# Tuning a minibinder against YbaB

Target, the nucleoid-associated protein YbaB from Mycobacteriaceae: MSRAERASETIGALLDAVYEWEAEVDAFTSTGDDDADVVVTHDGRGRMIEVTIRPGLQEELTVSELEDAVNAEIAHNAKRAQGALDAIGQKFLNKFAHIPEEMANHPVAARFATALRAAE

Starting binder, 64 residues: DDFEEFEIRFYSEDGDDSDDLLIQSVRVTFDEDEPVTIRLDTDDDYELSDGVDVSITASIRKLD

This is the structural model for those sequences.
């Protein structure tokens, strides 16, 4: 097998891994504990997509306390989501830990590795 | 019940606090028996050029 054929197969495998990583991120959500007063969900792009407030909480808290509870959980779940997305990213980066030297300068591989490091 | 509504406003902070951007405002009526679920419309790209955007805060007030 020639150097060009090995490079082509390696690029194909890298592209397959990118698609697999994108699918994992696209399917990702991080949701807080379902028995909490406030439950927040973030998606794989880090967007807050849903907030759920348990029944009756507004009768137990002042408006200011309710606001504080919502904001505390938004921040808490954002941190949880970031940690989980970082773990997904590290798993993906580990697949590229041993990129062959002939691939290190390939425009696709180099641009891709740079983008992944920036996403951290 | 009668008129016990809340307004919840979600803001994105775009840096140094001086220019919070309102993302969405919702009016909700709380039920003692049912949870309140608010789904945020994030179809627009207005805040998503970065990775995880965790700079969202909520402001809540009771409507009379």

The site centres on a target strand, I49 to I53, with its flanking loops and nearby helices. The binder's third strand pairs with it through backbone hydrogen bonds from V36, I38 and L40, while binder F10, F30, I56 and I60 pack against neighbouring hydrophobic residues.

All structures and binding outcomes here are computed, not measured. Each mutant is made from the running best and compared with it, and every substitution is in the binder.

## Mutant 1

Q: What do D45Q and L48I do? In this binder loop, D45 has no steady partner and L48 only grazes target R45.

A: Predicted binding is stronger, and this becomes the running best. Q45 packs against target R47 and hydrogen-bonds to the target backbone at M48. I48 lies against target R45 and G46, pairing backbones with R45, while binder E47 gains a salt bridge to target R47. The substitutions probably seat the loop better, though their shares are unknown.

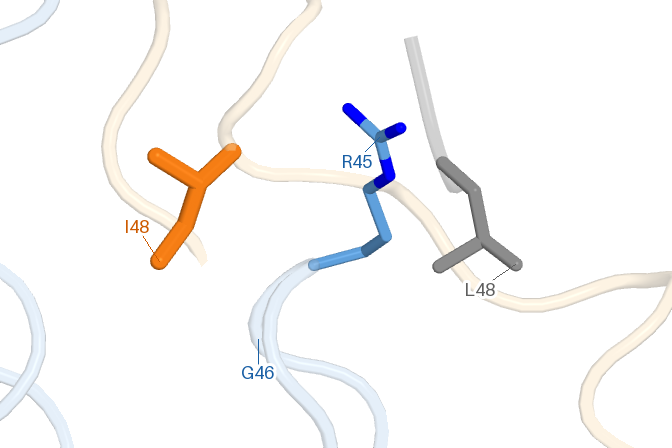
L48I by target R45 and G46, the old binder laid onto the new pose, with the old side chain gray, the new orange and the target blue. Dashes in these pictures mark polar contacts in a single prediction; the text goes by what most predictions agree on, which may be fewer bonds.

## Mutant 2

Q: How do the loop substitutions E32D, T42R and E47D fare? Binder E32 sits near the like-charged target E59, T42 touches target R47, and E47 salt-bridges that arginine.

A: The mutant ranks about level and is not kept. D32 still faces target E59, and D47 switches its bridge to target R45. R42 bridges to target D43 but lies near positive R47, so attraction and repulsion may cancel.

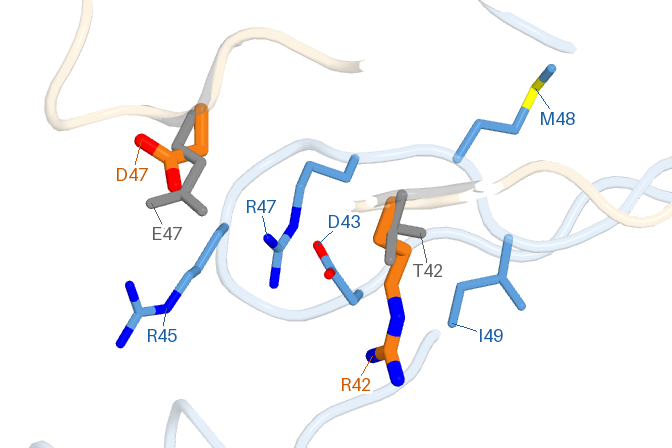
T42R and E47D with target D43, R45, R47, M48 and I49.

## Mutant 3

Q: What about D33V, T42Q and A58H? Loop residues D33 and T42 respectively brush target P55 and pack on target R47; A58, in strand 4, makes a backbone hydrogen bond to target N71.

A: It scores far below the running best, with no reliable placement on the target. Histidine might crowd the target helix, but no substitution can be singled out.

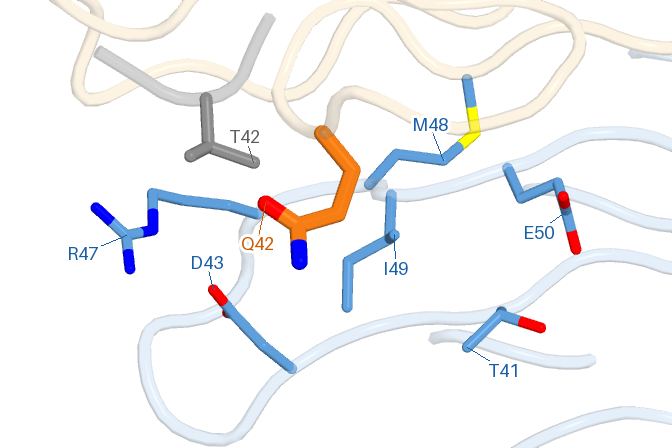
T42Q laid onto the earlier pose, near target D43, R47 and I49.

## Mutant 4

Q: And T37Y, T42Q and I60N? T37, in strand 3, hydrogen-bonds to target T52; T42 touches target R47; I60, in strand 4, packs against target V63, L66 and E67.

A: Predicted binding is much weaker, and the complex is uncertain. Polar asparagine plausibly suits the greasy helix patch poorly, although either other substitution could contribute.

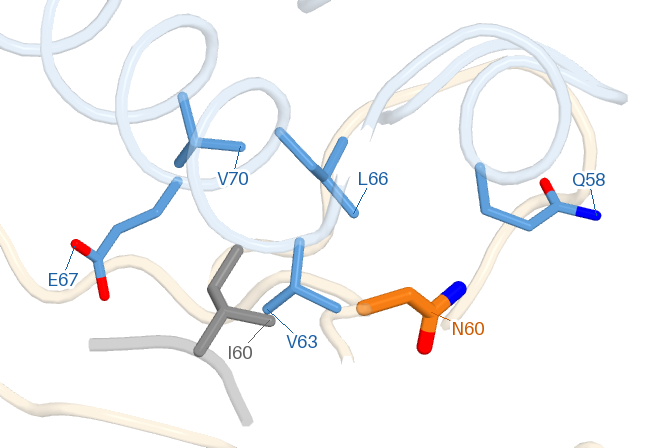
I60N laid onto the earlier pose, near target V63, L66 and E67.

## Mutant 5

Q: What follows from F30L, E34Q and Q45E, all in loops? F30 covers target I53, Q58 and L66, E34 grazes target P55, and Q45 engages target R47 and M48.

A: The ranking hardly moves, so the running best stays. The smaller L30 misses target L66 and E45 loses the glutamine's contacts. A new backbone bond from binder D31 to target G56 may compensate.

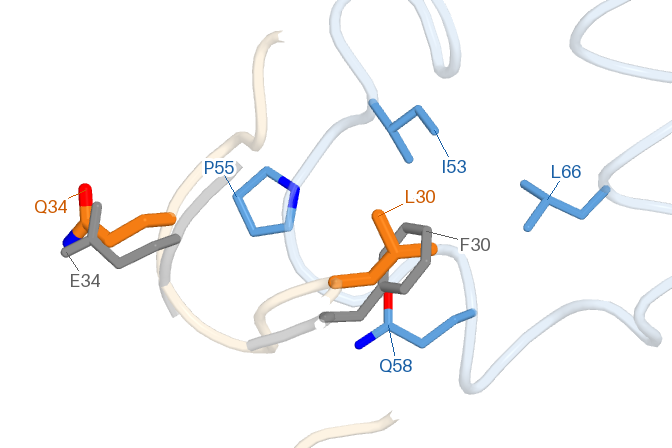
F30L and E34Q with target I53, P55, Q58 and L66.

## Mutant 6

Q: How does E32L with L40E compare? Loop residue E32 neighbours target E59, while L40, in strand 3, packs against target M48, I49 and E50.

A: It ranks far worse, without a dependable pose. E40 would put a negative charge against hydrophobic residues and acidic target E50, a likely though unproven cause.

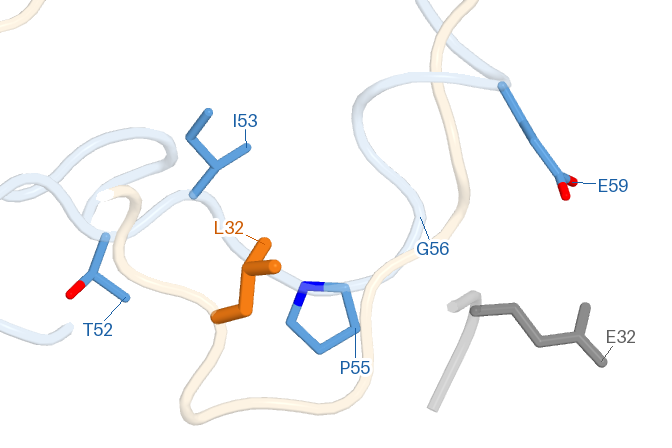
E32L laid onto the earlier pose, near target P55, G56 and E59.

## Mutant 7

Q: What do E34F, I38K and T42N bring? Loop residues E34 and T42 lie by target P55 and R47 respectively, and I38 pairs backbones with target V51.

A: The modelled interface deteriorates sharply, leaving no trustworthy arrangement. A charged lysine amid the paired strands is one suspect among the substitutions.

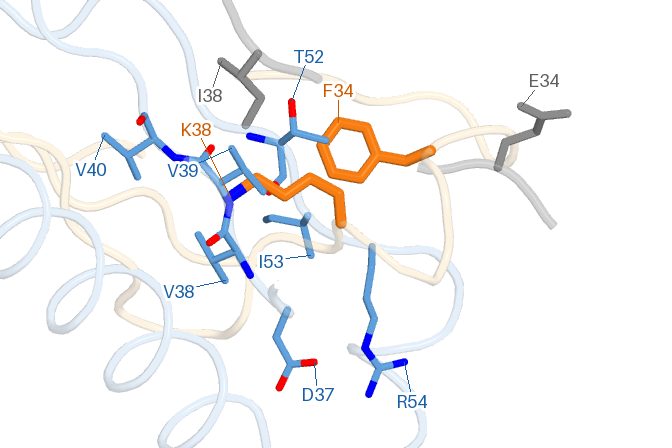
I38K and E34F laid onto the earlier pose, near target T52, I53 and R54.

## Mutant 8

Q: What happens with E32F, E34N and I48N in the loops? E32 is near target E59, E34 skims target P55, and I48 holds target R45 and G46.

A: The mutant scores far below the running best. The binder shifts, bringing F32 against target R47, while neither asparagine finds a steady partner. The move probably explains why binder F6 and F30 lose target V63 and L66.

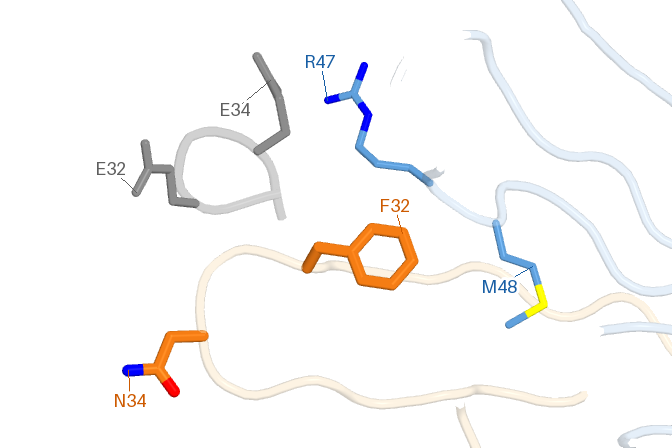
E32F and E34N with target R47 and M48, the old binder laid onto the new pose.

## Mutant 9

Q: How about E34A, V36Q and Q45S? Loop residue E34 grazes target P55, V36 in strand 3 pairs with target I53, and loop residue Q45 engages target R47 and M48.

A: Predicted binding is weaker. Q36 keeps the backbone pairing, but the short S45 reaches nothing steadily, and binder E47 and I48 lose their bonds to target R47 and R45. A loosened loop may be responsible.

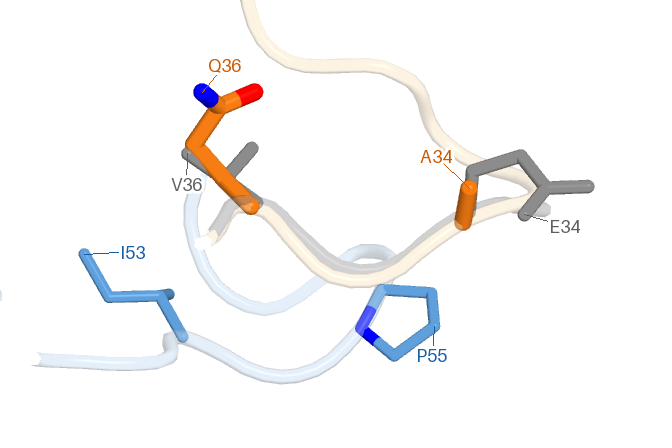
V36Q and E34A with target I53 and P55.

## Mutant 10

Q: Where do F6Y, E47D and S49P rank? F6, in strand 1, packs against target V63; in the loop, E47 bridges to target R47 and S49 has no steady partner.

A: They finish roughly even with the running best and are set aside. Y6 only brushes the target and P49 remains free. D47 bridges to both target R45 and R47, so either acid appears to suit these arginines.

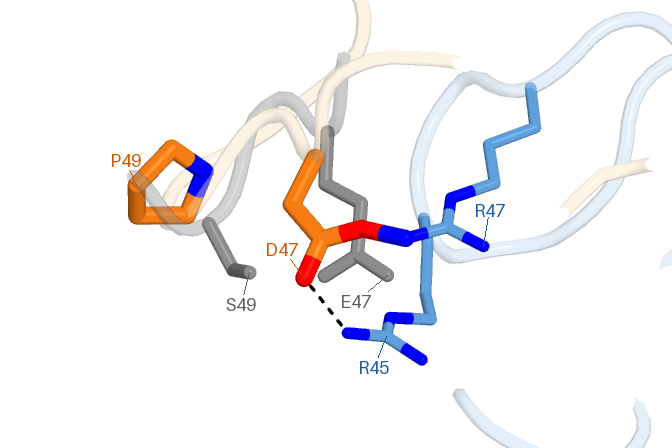
E47D and S49P with target R45 and R47.

## Mutant 11

Q: What comes of I8V, I38Y and L40F? I8, in strand 1, barely reaches target I53; in strand 3, I38 pairs with target V51 and L40 packs along target M48 to E50.

A: The mutant ranks much worse. The strand pairing survives and F40 adds target V51, though binder E47 loses its salt bridge. These contacts do not explain so large a drop; the bulky Y38 or smaller V8 might disturb the binder's own packing.

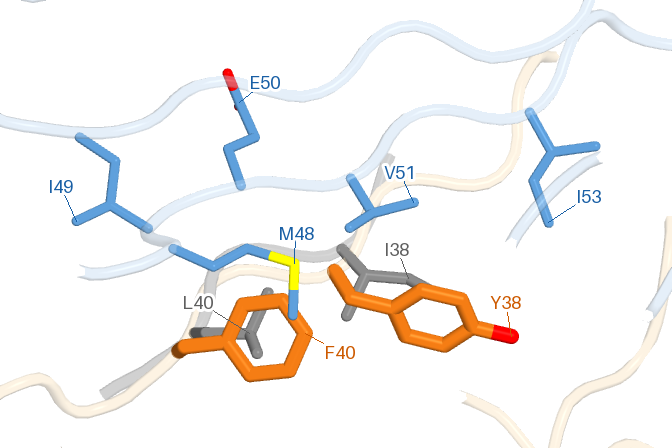
L40F and I38Y with target M48 to V51 and I53.

## Mutant 12

Q: What about I8F and L40D? The same strand residues are involved: I8 skims target I53, and L40 lies along target M48 to E50.

A: Predicted binding is far weaker, with no convincing pose. As with glutamate, an acid at binder position 40 probably clashes with its surroundings, though F8 may also matter.

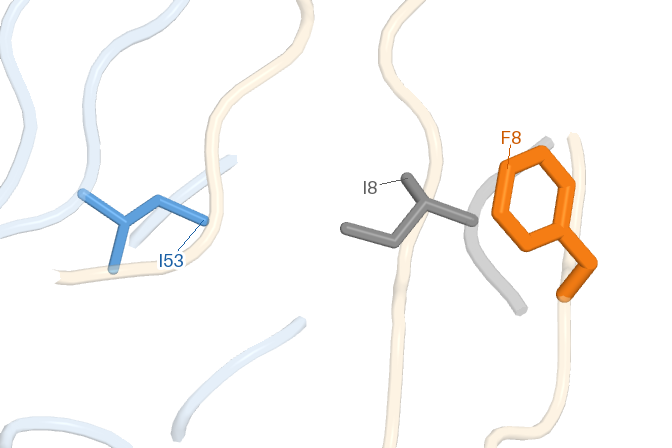
I8F laid onto the earlier pose, near target I53.

## Mutant 13

Q: How do I48Y and V54H fare? Both loop residues touch target G46, and I48 also packs and pairs backbones with target R45.

A: The score is essentially unchanged, and the running best stands. Y48 keeps the backbone bond and reaches target Q82, while H54 has no steady contact. This edge of the site seems accommodating.

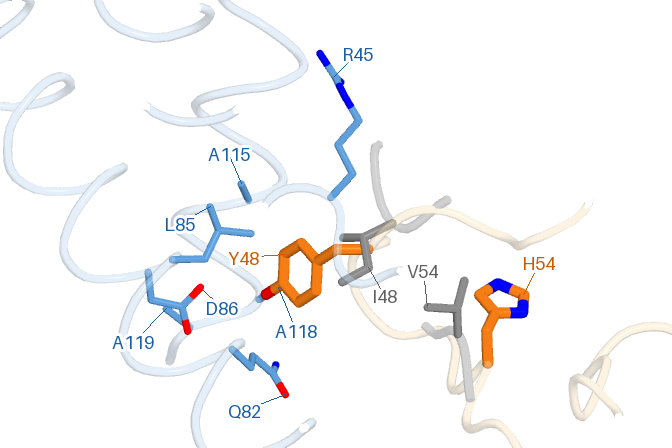
I48Y and V54H near target R45, Q82 and A118.

## Mutant 14

Q: What do the loop substitutions P35S and E47D do? P35 rests on target P55, and E47 bridges to target R47.

A: The mutant ranks alongside the running best without replacing it. S35 still meets target P55 and D47 bridges to target R45, suggesting that neither the proline ring nor the acid's length is essential.

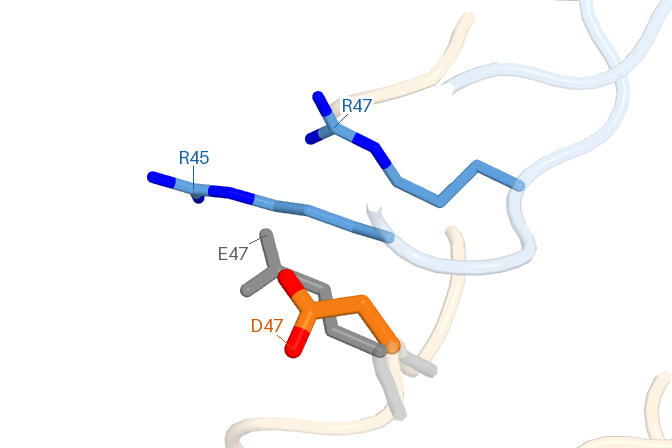
E47D with target R45 and R47.

## Mutant 15

Q: And F30L with I48E? In their loops, F30 covers target I53, Q58 and L66, and I48 holds target R45 and G46.

A: Predicted binding is similar, so neither is kept. L30 again misses target L66 as binder D31 bonds to target G56. E48 has no steady partner, so the isoleucine's contacts appear dispensable here.

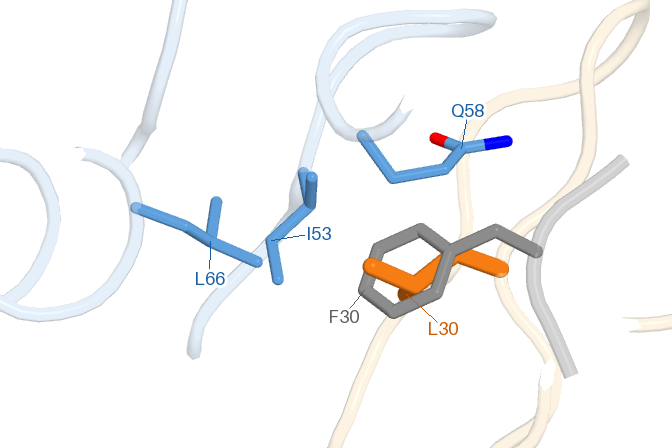
F30L with target I53, Q58 and L66.

## Mutant 16

Q: What results from T42W and A58L? Loop residue T42 touches target R47, and A58 in strand 4 bonds through its backbone to target N71.

A: It scores below the running best. L58 adds packing against target V70 and N71. W42 hydrogen-bonds to the target backbone at M48, but binder Q45 loses that bond and its contact with target R47, perhaps displaced by the large ring.

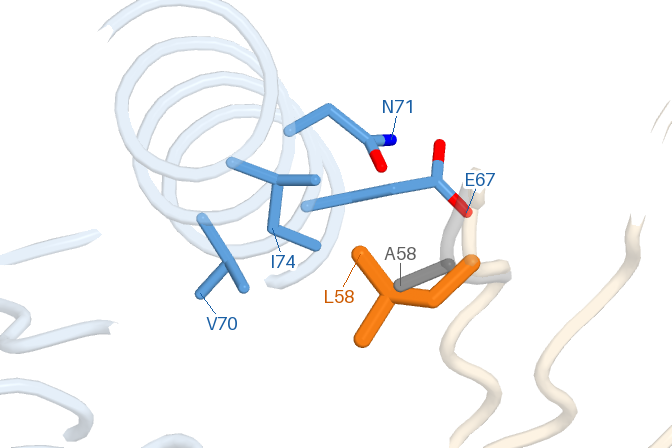
A58L with target E67, V70, N71 and I74.

## Mutant 17

Q: How do L40F, T42R and S49F compare? L40 in strand 3 lies along target M48 to E50; in the loop, T42 touches target R47 and S49 has no steady partner.

A: The modelled interface improves, making this the new running best. F40 extends to target V51, R42 bridges to target D43, and F49 packs against target R45 and A118. Broader packing is a likely reason, but none is tested alone. Since L40F also appears in mutant 11, it is probably not the sole cause of that drop.

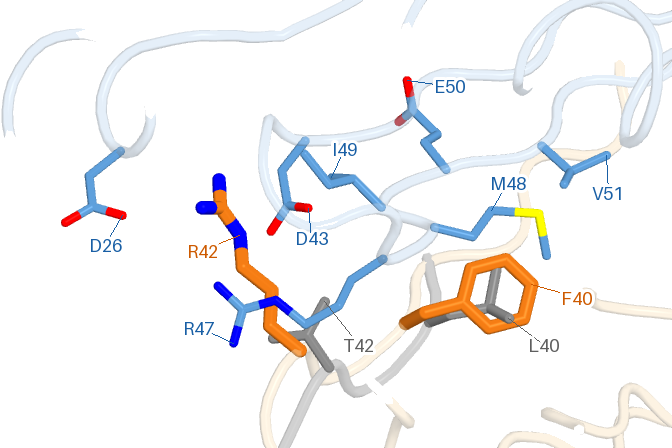
L40F and T42R with target D43 and R47 to V51.

## Mutant 18

Q: What do E32N and T37V change? Loop residue E32 faces target E59, and T37 in strand 3 packs on target E50 and hydrogen-bonds to target T52.

A: The ranking holds steady, and the running best remains. N32 replaces repulsion with hydrogen bonds to target Q58 and E59, while V37 lacks the hydroxyl that bonds to target T52. These effects may offset each other.

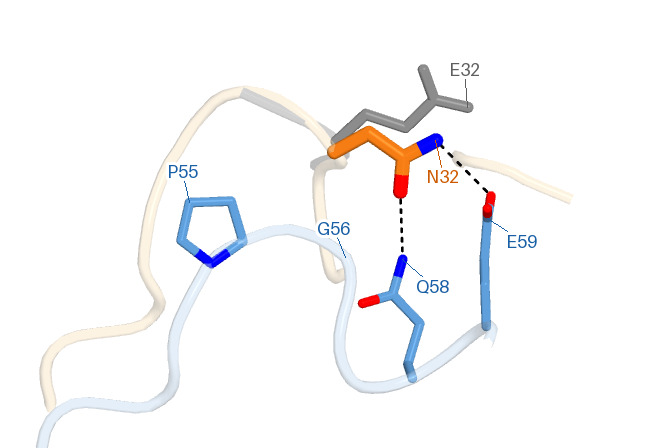
E32N with target P55, G56, Q58 and E59.

## Mutant 19

Q: What follows from Q45M, I48N and F49R in one loop? Q45 engages target R47 and M48, I48 holds target R45 and G46, and F49 packs against target R45 and A118.

A: Predicted binding is weaker. None of the new residues keeps a steady contact, and binder E47 stops packing against the target arginines. The loop appears to lift away, possibly because R49 repels them.

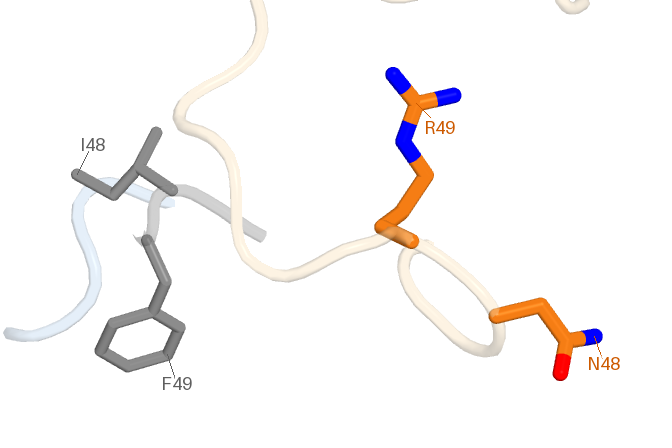
I48N and F49R, with the old binder laid onto the new pose.

## What this target wants

The best design overall is mutant 17, which carries L40F, T42R, D45Q, L48I and S49F. It ranks better than the start, with a confidently modelled interface.

Final binder: DDFEEFEIRFYSEDGDDSDDLLIQSVRVTFDEDEPVTIRFDRDDQYEIFDGVDVSITASIRKLD

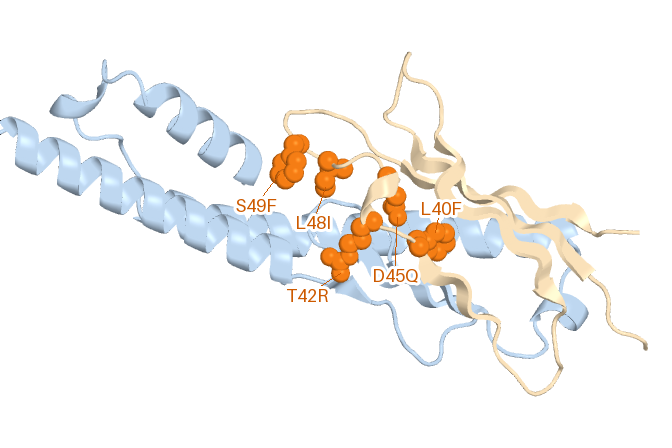
The whole final complex, target pale blue and binder pale orange, with side chains that differ from the start as orange spheres.

The predictions favor keeping binder positions 36, 38 and 40 paired with the target strand, with isoleucine at 38 and leucine or phenylalanine at 40. They also favor hydrophobic cover: binder F10 and I56 on target M48 and I74, phenylalanine or leucine at 30 by target I53, and I60 on target V63 and L66.

Around target R45 and R47, the favored binder loop has glutamine at 45, either acid at 47, isoleucine at 48 (though tyrosine and glutamate are tolerated) and phenylalanine at 49, with arginine at 42 reaching target D43.

The predictions argue against acids at binder position 40, lysine or tyrosine at 38, asparagine at 48 or 60, and enlarging A58. Each warning comes from combined substitutions, so individual blame remains an inference.